# Editing a minibinder against an ESAT-6-like protein

The target is an ESAT-6-like protein from Bacillota.

Target sequence: MALAYEMNTDMAFDTDALRQFGSKYGNIATDLRSMSEKLETCLKELKDNGWTTPAGTAFYKMVNTNWRDNIEKYADLLDTLREILQEAASQYDSLVENNIERTQI

Starting binder sequence: DDDDEAFEKIAKTMDKLLLEYMKDKGGDEKEKFRKYFERFEAVLKEAGFSDKMIDLMFELFYNFARIFKIIYEVEEELDDFLDDLDD

Structure prediction before any mutation:
């Protein structure tokens, strides 16, 4: 009983942290994708309102083809990290449940 | 040549704004960035940008600065997390 209580407390704390990081990084990935769309919107409005200098055109191309592509890849990485952390937490929960079942008689 | 000089001035000013914005903790993020953006506004006005275009430039660079700050904070947090796992 005391051992099982201590194991549950330690395992629950670990899986809570993993799930919290995963959820946080998934939210950040969503935010980065939203900000990438805002960058495109701002650039289009600047172009439509007359930012047509050669420097403006080069900046527009750099942001739309280079920076946004890298931001989207980083968001995908964070989503992958979220999935890994959530899977790890689920596997730890299964180990704890199996151990509790074995000792609960 | 004029385009190269203008781009270089914008890039140098943007680098300074990002550094100061990222170091300034707390408060409203948009209002905080606007305070630092005022120096960039002067450069844009000198280059002949309209008030409407300057407002659009503010929104563009603010979103950019927010993205960099978020990425920097994530990387710092991951470094701390990985250090904890080593112990």
């Amino acid at each position: 009983m005391a051992l099982a209580y201590e194991m549950n407390t330690d395992m629950a704390f670990d899986t809570d942290a993993l799930r919290q990081f995963g959820s946080k990084y998934g939210n950040i990935a969503t935010d980065l994708r939203s900000m990438s769309e805002k960058l495109e919107t701002c650039l289009k409005e600047l172009k439509d309102n007359g930012w047509t200098t050669p420097a403006g055109t080069a900046f527009y191309k750099m942001v739309n083809t280079n920076w946004r592509d890298n931001i989207e890849k980083y968001a995908d990485l964070l989503d992958t990290l979220r999935e890994i952390l959530q899977e790890a937490a689920s596997q730890y929960d299964s180990l704890v449940e199996n151990n509790i079942e074995r000792t609960q008689i | 040549d004029d385009d190269d000089e203008a781009f270089e001035k914008i890039a140098k000013t943007m680098d300074k704004l990002l550094l100061e914005y990222m170091k300034d903790k707390g408060g409203d993020e948009k209002e905080k960035f606007r305070k630092y953006f005022e120096r960039f506004e002067a450069v844009l006005k000198e280059a002949g940008f309209s008030d409407k275009m300057i407002d659009l430039m503010f929104e563009l660079f603010y979103n950019f600065a927010r993205i960099f700050k978020i990425i920097y904070e994530v990387e710092e947090e991951l470094d701390d997390f990985l250090d904890d796992l080593d112990d």

Every structure and every effect on binding described here comes from computation, not from measurement.

## Along the binder's third helix

Mutant 1 makes F61Y/I67T/I70L in the starting binder, which serves as the template until a mutant surpasses it. Binder F61 rests on target F59, binder I67 on target L32, M35, L39 and I71, and binder I70 on target M35. What do the edits do?

Prediction: The modelled interaction gets weaker, and the template stays. The mutant cannot be placed reliably, so its contacts are unknown. A polar threonine among greasy side chains is a plausible cause, but the edits cannot be separated.

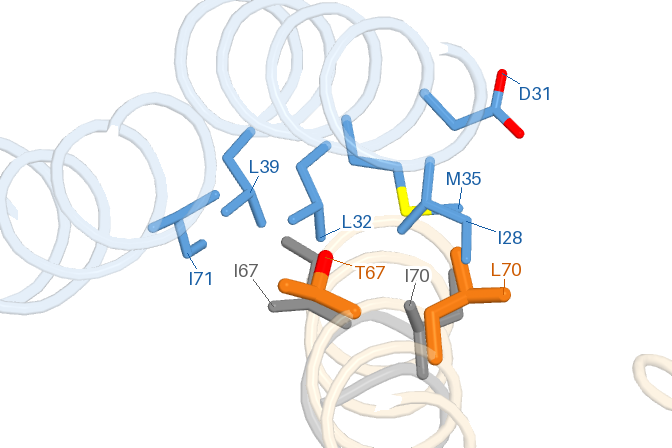
Binder edits I67T/I70L near target L32, M35, L39 and I71, with old side chains in gray, new ones in orange and target residues in blue. Here and below, any dashes link polar atoms that lie close in one sampled model; a bond that most other predictions lack is treated as absent in the text.

Mutant 2, F81G, removes a binder ring that lies against target F21. How does binding respond?

Prediction: Modelled binding is essentially unchanged, and the edit is not kept. Glycine makes no lasting contact with the target, which suggests that this ring, near the binder's end, contributes little.

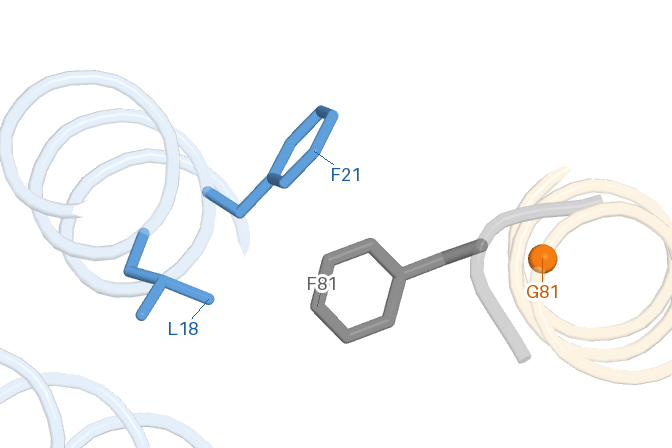
Binder edit F81G beside target L18 and F21.

Mutant 3 is M57N/L78H. In the template, binder M57 touches target L46 and W51, and binder L78 touches target Y25 and L81. What follows?

Prediction: The pair is expected to reduce affinity and is dropped. No trustworthy bound structure emerges. Both edits put polar groups against largely nonpolar surfaces, so either could be responsible.

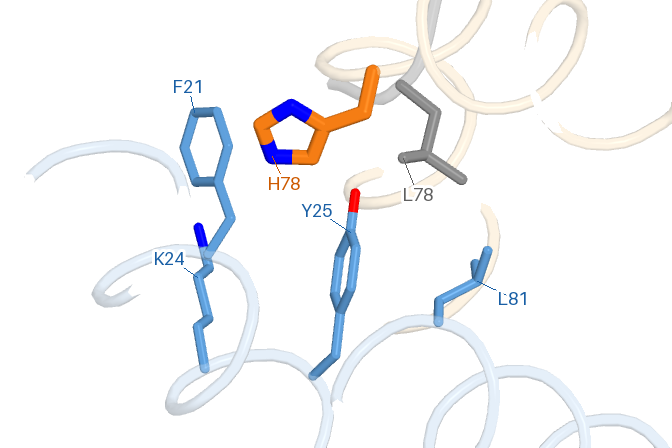
Binder edit L78H with target F21, K24, Y25 and L81.

## Around target residues 39 to 51

Binder K52 leans on target N49 and forms a hydrogen bond with it. What happens in mutant 4, K52R?

Prediction: The modelled interaction stays about as strong, so the template keeps its lysine. Arginine only grazes target N49, and binder R66 loses touch with target M35. The lysine's hydrogen bond is probably worth little.

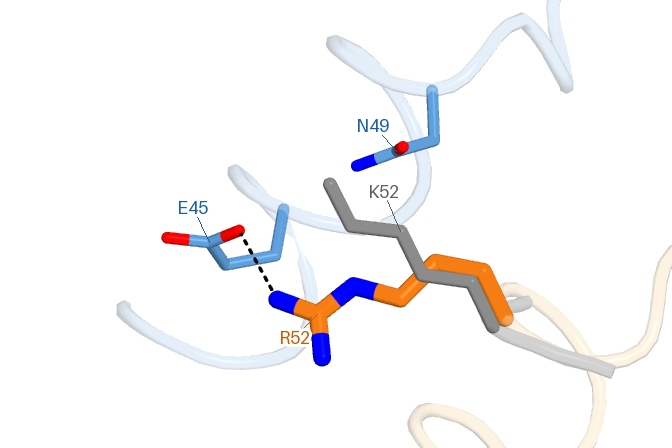
Binder edit K52R near target E45 and N49.

Binder L60 sits among target L39, C42, L43, L46 and F59. Mutant 5 shortens it with L60A. How does the complex fare?

Prediction: The edit is predicted to stabilize the complex greatly, and this mutant becomes the template. Alanine touches only target L43. However, binder N63 now reaches target M35 and L39, and binder F64 reaches target F59, while binder L56 leaves target N49 and binder I67 leaves target L39. Leucine may have been too bulky, keeping the helix from settling against the target. A residue with many neighbors is not necessarily a good fit.

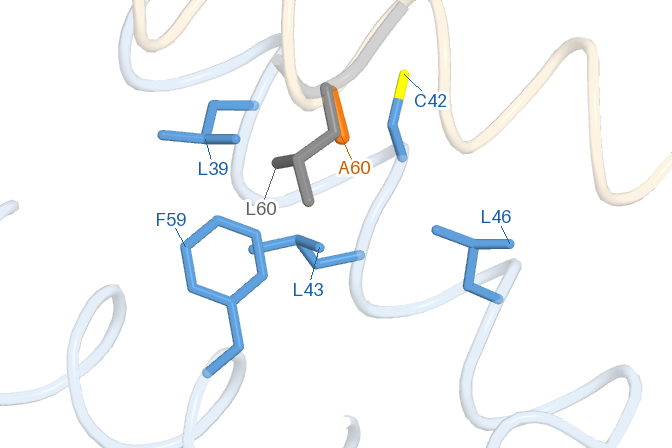
Binder edit L60A among target L39, C42, L43, L46 and F59.

One turn away, binder L56 lies against target E45 and L46. What is the effect of L56Q, the sole edit in mutant 6?

Prediction: The modelled interaction gets much weaker, and leucine stays. Glutamine still touches target L46 and gains a hydrogen bond to target N49, but it loses target E45. Binder M53 shifts from target L46 to G50, and binder N63 and I67 lose target M35 and S36, respectively. The new hydrogen bond apparently cannot replace leucine's snug nonpolar fit.

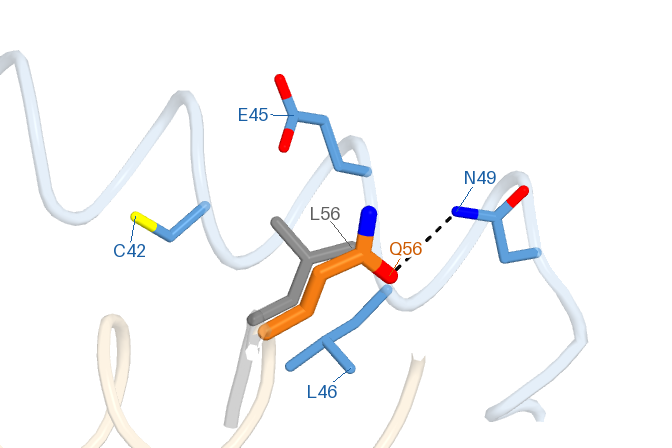
Binder edit L56Q with target C42, E45, L46 and N49.

Mutant 7 combines F49L/M53R. Binder F49, in a loop, rests on target W51, while binder M53 meets target L46, N49 and W51. What results?

Prediction: These edits are predicted to impair binding and are discarded. Leucine holds no steady contact, and arginine trades methionine's packing for a hydrogen bond to the backbone of target N49. Uncovering target W51 is a likely cost, and both edits share in it.

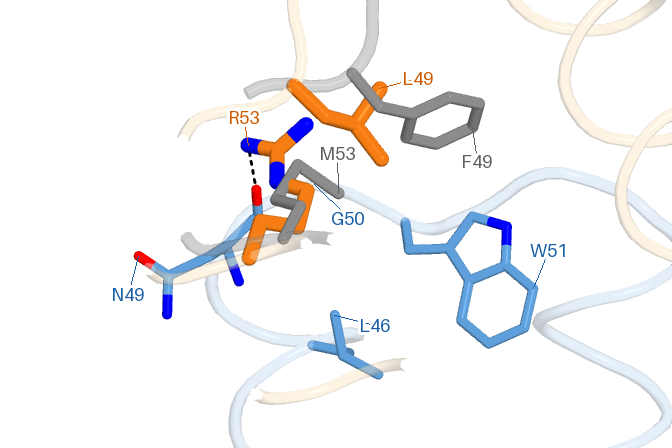
Binder edits F49L/M53R around target L46, N49, G50 and W51.

## The middle of the interface

Mutant 8, L56F/I70F, introduces aromatic rings. Binder L56 contacts target E45 and L46, and binder I70 contacts target L32 and M35. How does affinity respond?

Prediction: A large drop in affinity is expected, so the template is unchanged. Both rings keep the old partners, with binder F56 adding target N49 and binder F70 adding target I28 and D31. Yet despite some further gains, binder M53, A60 and N63 lose target L46, L43 and M35, respectively. One or both rings may prop the helix away from its best position.

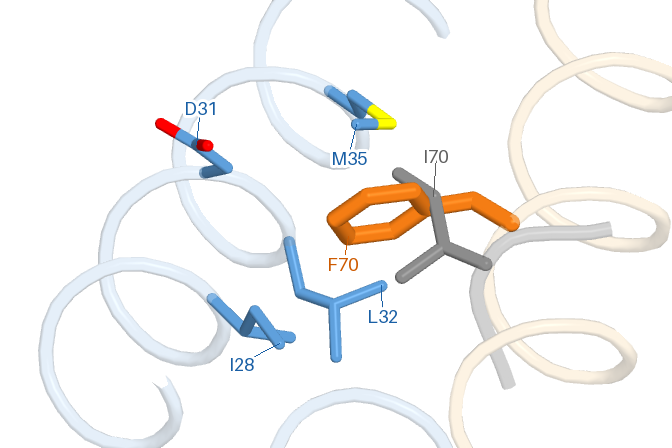
Binder edit I70F against target I28, D31, L32 and M35.

Mutant 9 is M53R/N63Q/I67V. Binder M53 touches target L46, N49 and W51; binder N63 touches target M35, K38 and L39; and binder I67 touches target L32, M35, S36, W67 and I71. What do these edits do together?

Prediction: They are predicted to destabilize the complex and are not kept. Arginine hydrogen-bonds to target N49 and the backbone of G50 and still meets W51, but gives up L46. Glutamine loses target L39, and valine loses target S36 and W67. Binder A60 and F64 also lose contacts. Thinner packing probably outweighs the added hydrogen bonds, though no single edit can be blamed.

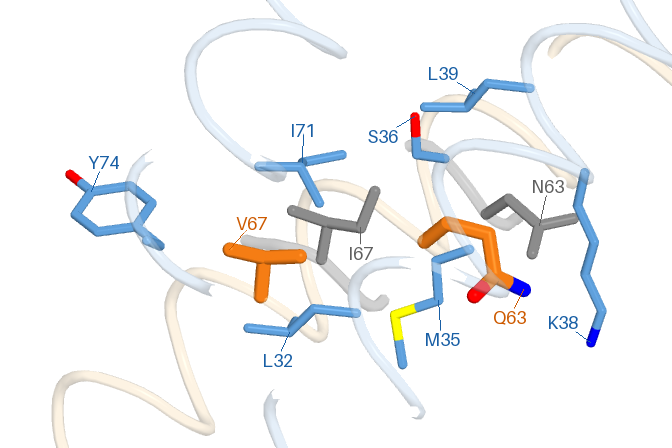
Binder edits N63Q/I67V near target L32, M35, S36, K38, L39 and I71.

Binder F64 nestles against target L39, F59, M62 and W67, whereas binder E75 only brushes target Y74. How does mutant 10, F64V/E75R, compare with the template?

Prediction: Its modelled interaction is far weaker, and it is set aside. Valine retains target L39 and W67 but not F59 or M62, and arginine remains marginal at target Y74. Binder A60, N63 and I67 each lose some packing. Valine's short reach is a reasonable suspect, although the charge reversal may also matter.

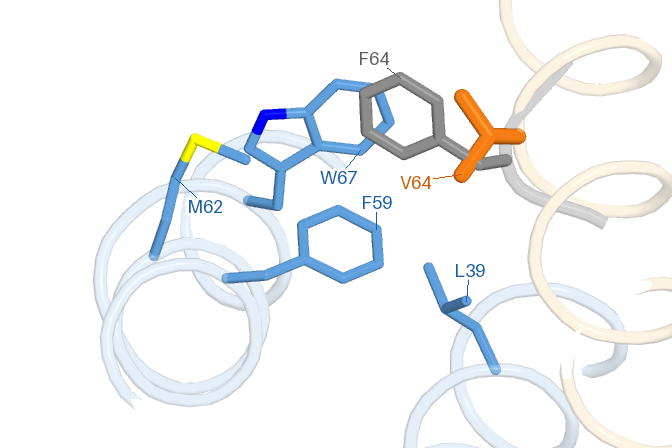
Binder edit F64V with target L39, F59, M62 and W67.

Mutant 11 carries E59A/F64D/R66M. Binder E59 touches target C42, binder F64 meets target L39, F59, M62 and W67, and binder R66 lies on target M35. What is the outcome?

Prediction: The combination is predicted to impair binding severely and is rejected. Its placement is too uncertain to show contacts. Burying a charged aspartate in a hydrophobic patch is usually costly and could explain the result, but that edit is not tested alone.

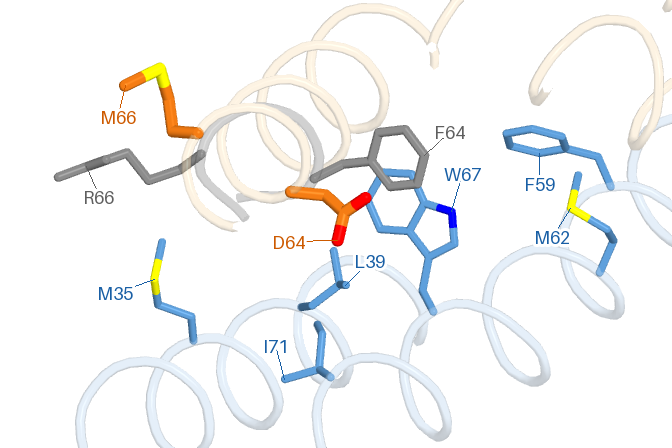
Binder edits F64D/R66M near target M35, L39, F59, M62 and W67.

## The edges of the interface

Mutant 12, D3E/F40Y/L85F, edits each of the binder's helices. Binder D3 touches target P54, while binder F40 and L85 have no stable target partner. What changes?

Prediction: The edits are expected to enhance affinity, and all are carried into a new template. Binder E3 lies against target W51 and T53, binder F85 reaches target F13, and binder Y40 still makes no steady contact. Binder F7 gains target F59 as binder F64 loses target M62. Longer side chains may extend the interface at both ends, but the credit cannot be divided.

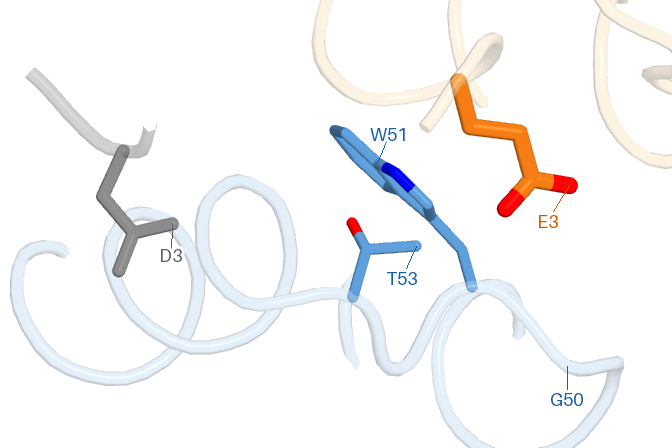
Binder edit D3E near target G50, W51 and T53, with the old binder superimposed on the new pose.

In this template, binder E75 hydrogen-bonds to target Y74. Binder E77 lies against target K24, forms a salt bridge with it and hydrogen-bonds to target Y25. What does mutant 13, E75I/E77D, do?

Prediction: The modelled interaction gets weaker, so both glutamates stay. Isoleucine has no steady contact. Aspartate preserves the salt bridge but loses the packing on target K24 and the bond to Y25. Charge alone may not suffice at position 77, although the lost bond to target Y74 could also explain the decline.

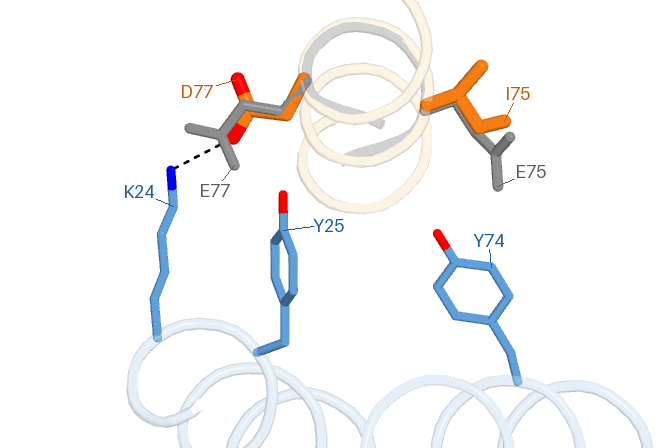
Binder edits E75I/E77D with target K24, Y25 and Y74.

Mutant 14 is M53G/E77I/F85Y. Binder M53 covers target L46 and W51, binder E77 pairs with target K24 and Y25, and binder F85 touches target F13. How does it fare?

Prediction: It is predicted to destabilize the complex greatly and is not adopted. No dependable pose is found, so any explanation rests on chemistry. Glycine removes a hydrophobic side chain and tends to loosen helices, while isoleucine can form neither a salt bridge nor a side-chain hydrogen bond.

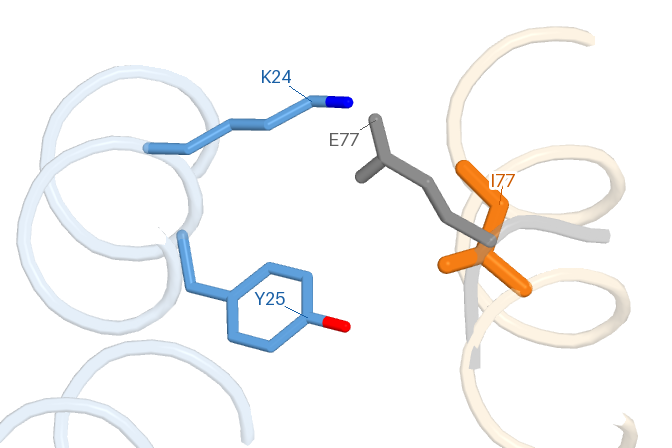
Binder edit E77I beside target K24 and Y25.

Mutant 15 makes M57A/E77K. Binder M57 rests on target L46 and W51, and binder E77 again starts out bonded to target K24 and Y25. What happens?

Prediction: Affinity is expected to fall, and the template stands. Alanine scarcely reaches target L46, and the new lysine puts a positive charge close to target K24. Lost packing and repulsion may both contribute. Unlike the edit at position 60, this alanine brings no evident compensation.

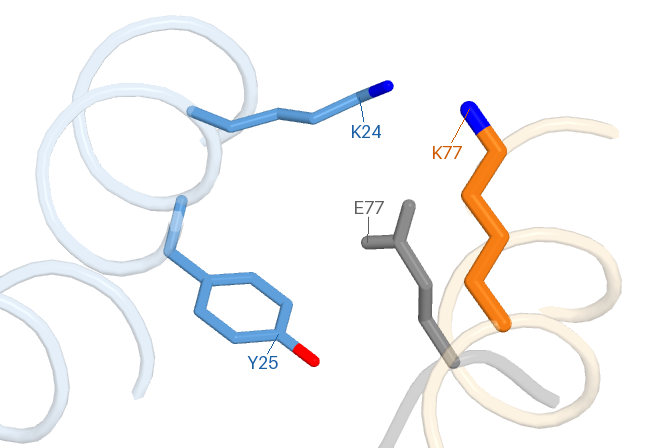
Binder edit E77K beside target K24 and Y25.

## Around target F59

Mutant 16 is F7Y/F64M. In the template, binder F7 contacts target W51, A55 and F59, and binder F64 contacts target L39 and W67. What is their joint effect?

Prediction: The pair is predicted to improve binding, and the mutant becomes the template. Tyrosine keeps the same partners as phenylalanine. Methionine retains target L39 and W67 and also reaches F59. Being long, flexible and nonpolar, it may fill this patch in a way that valine and aspartate cannot, though the tyrosine could share in the gain.

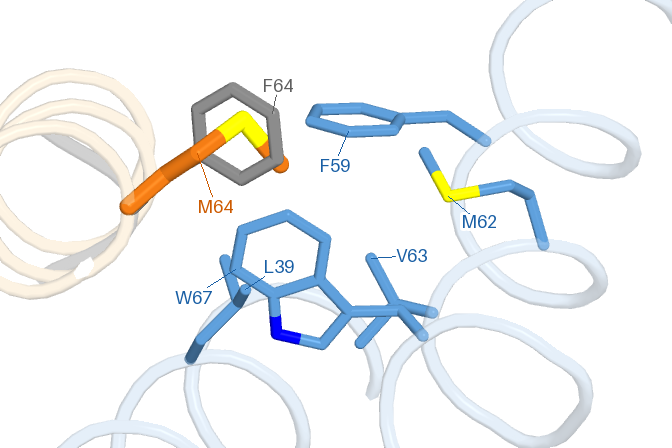
Binder edit F64M among target L39, F59, M62, V63 and W67.

## What this target wants from a binder

Mutant 16 is the best design overall. It carries D3E/F7Y/F40Y/L60A/F64M/L85F, has a confidently modelled interface, and is predicted to bind far more strongly than the starting binder.

Final binder sequence: DDEDEAYEKIAKTMDKLLLEYMKDKGGDEKEKFRKYFERYEAVLKEAGFSDKMIDLMFEAFYNMARIFKIIYEVEEELDDFLDDFDD

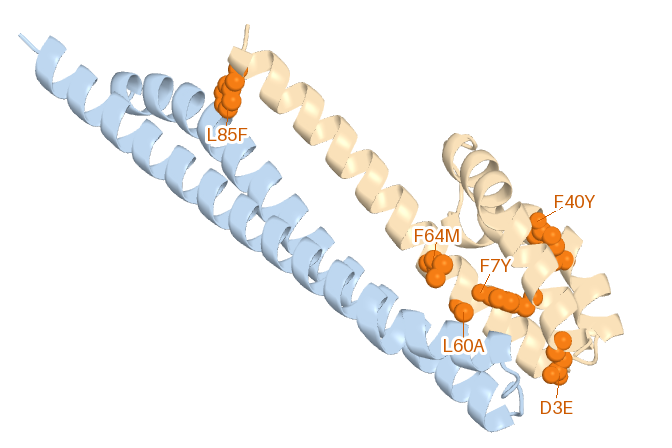
The whole final complex, with the target in pale blue, the binder in pale orange and side chains that differ from the start as orange spheres.

The predictions favor a closely seated third helix with a mostly nonpolar face. The clearest lessons come from single edits: a small alanine at binder position 60, facing target L43, and leucine rather than glutamine at 56, against target L46.

Combined edits give less certain guidance. They favor a long hydrophobic side chain at binder position 64 for target L39, F59 and W67, and isoleucines at 67 and 70 for target L32 and M35. Around target W51, they favor binder methionines at 53 and 57 and aromatic rings at 7 and 49. Toward the edges, the preferred designs have binder glutamates at 77 for target K24 and Y25, at 75 for target Y74, and at 3 beside target W51. Binder positions 52 and 81 tolerate the edits tried, and the contact made by binder F85 does not persist in the final model.

The predictions argue against extra bulk at binder positions 56, 60 and 70, short or charged residues at 64, and a positive charge facing target K24. They also disfavor trading well-fitted hydrophobic packing for new hydrogen bonds.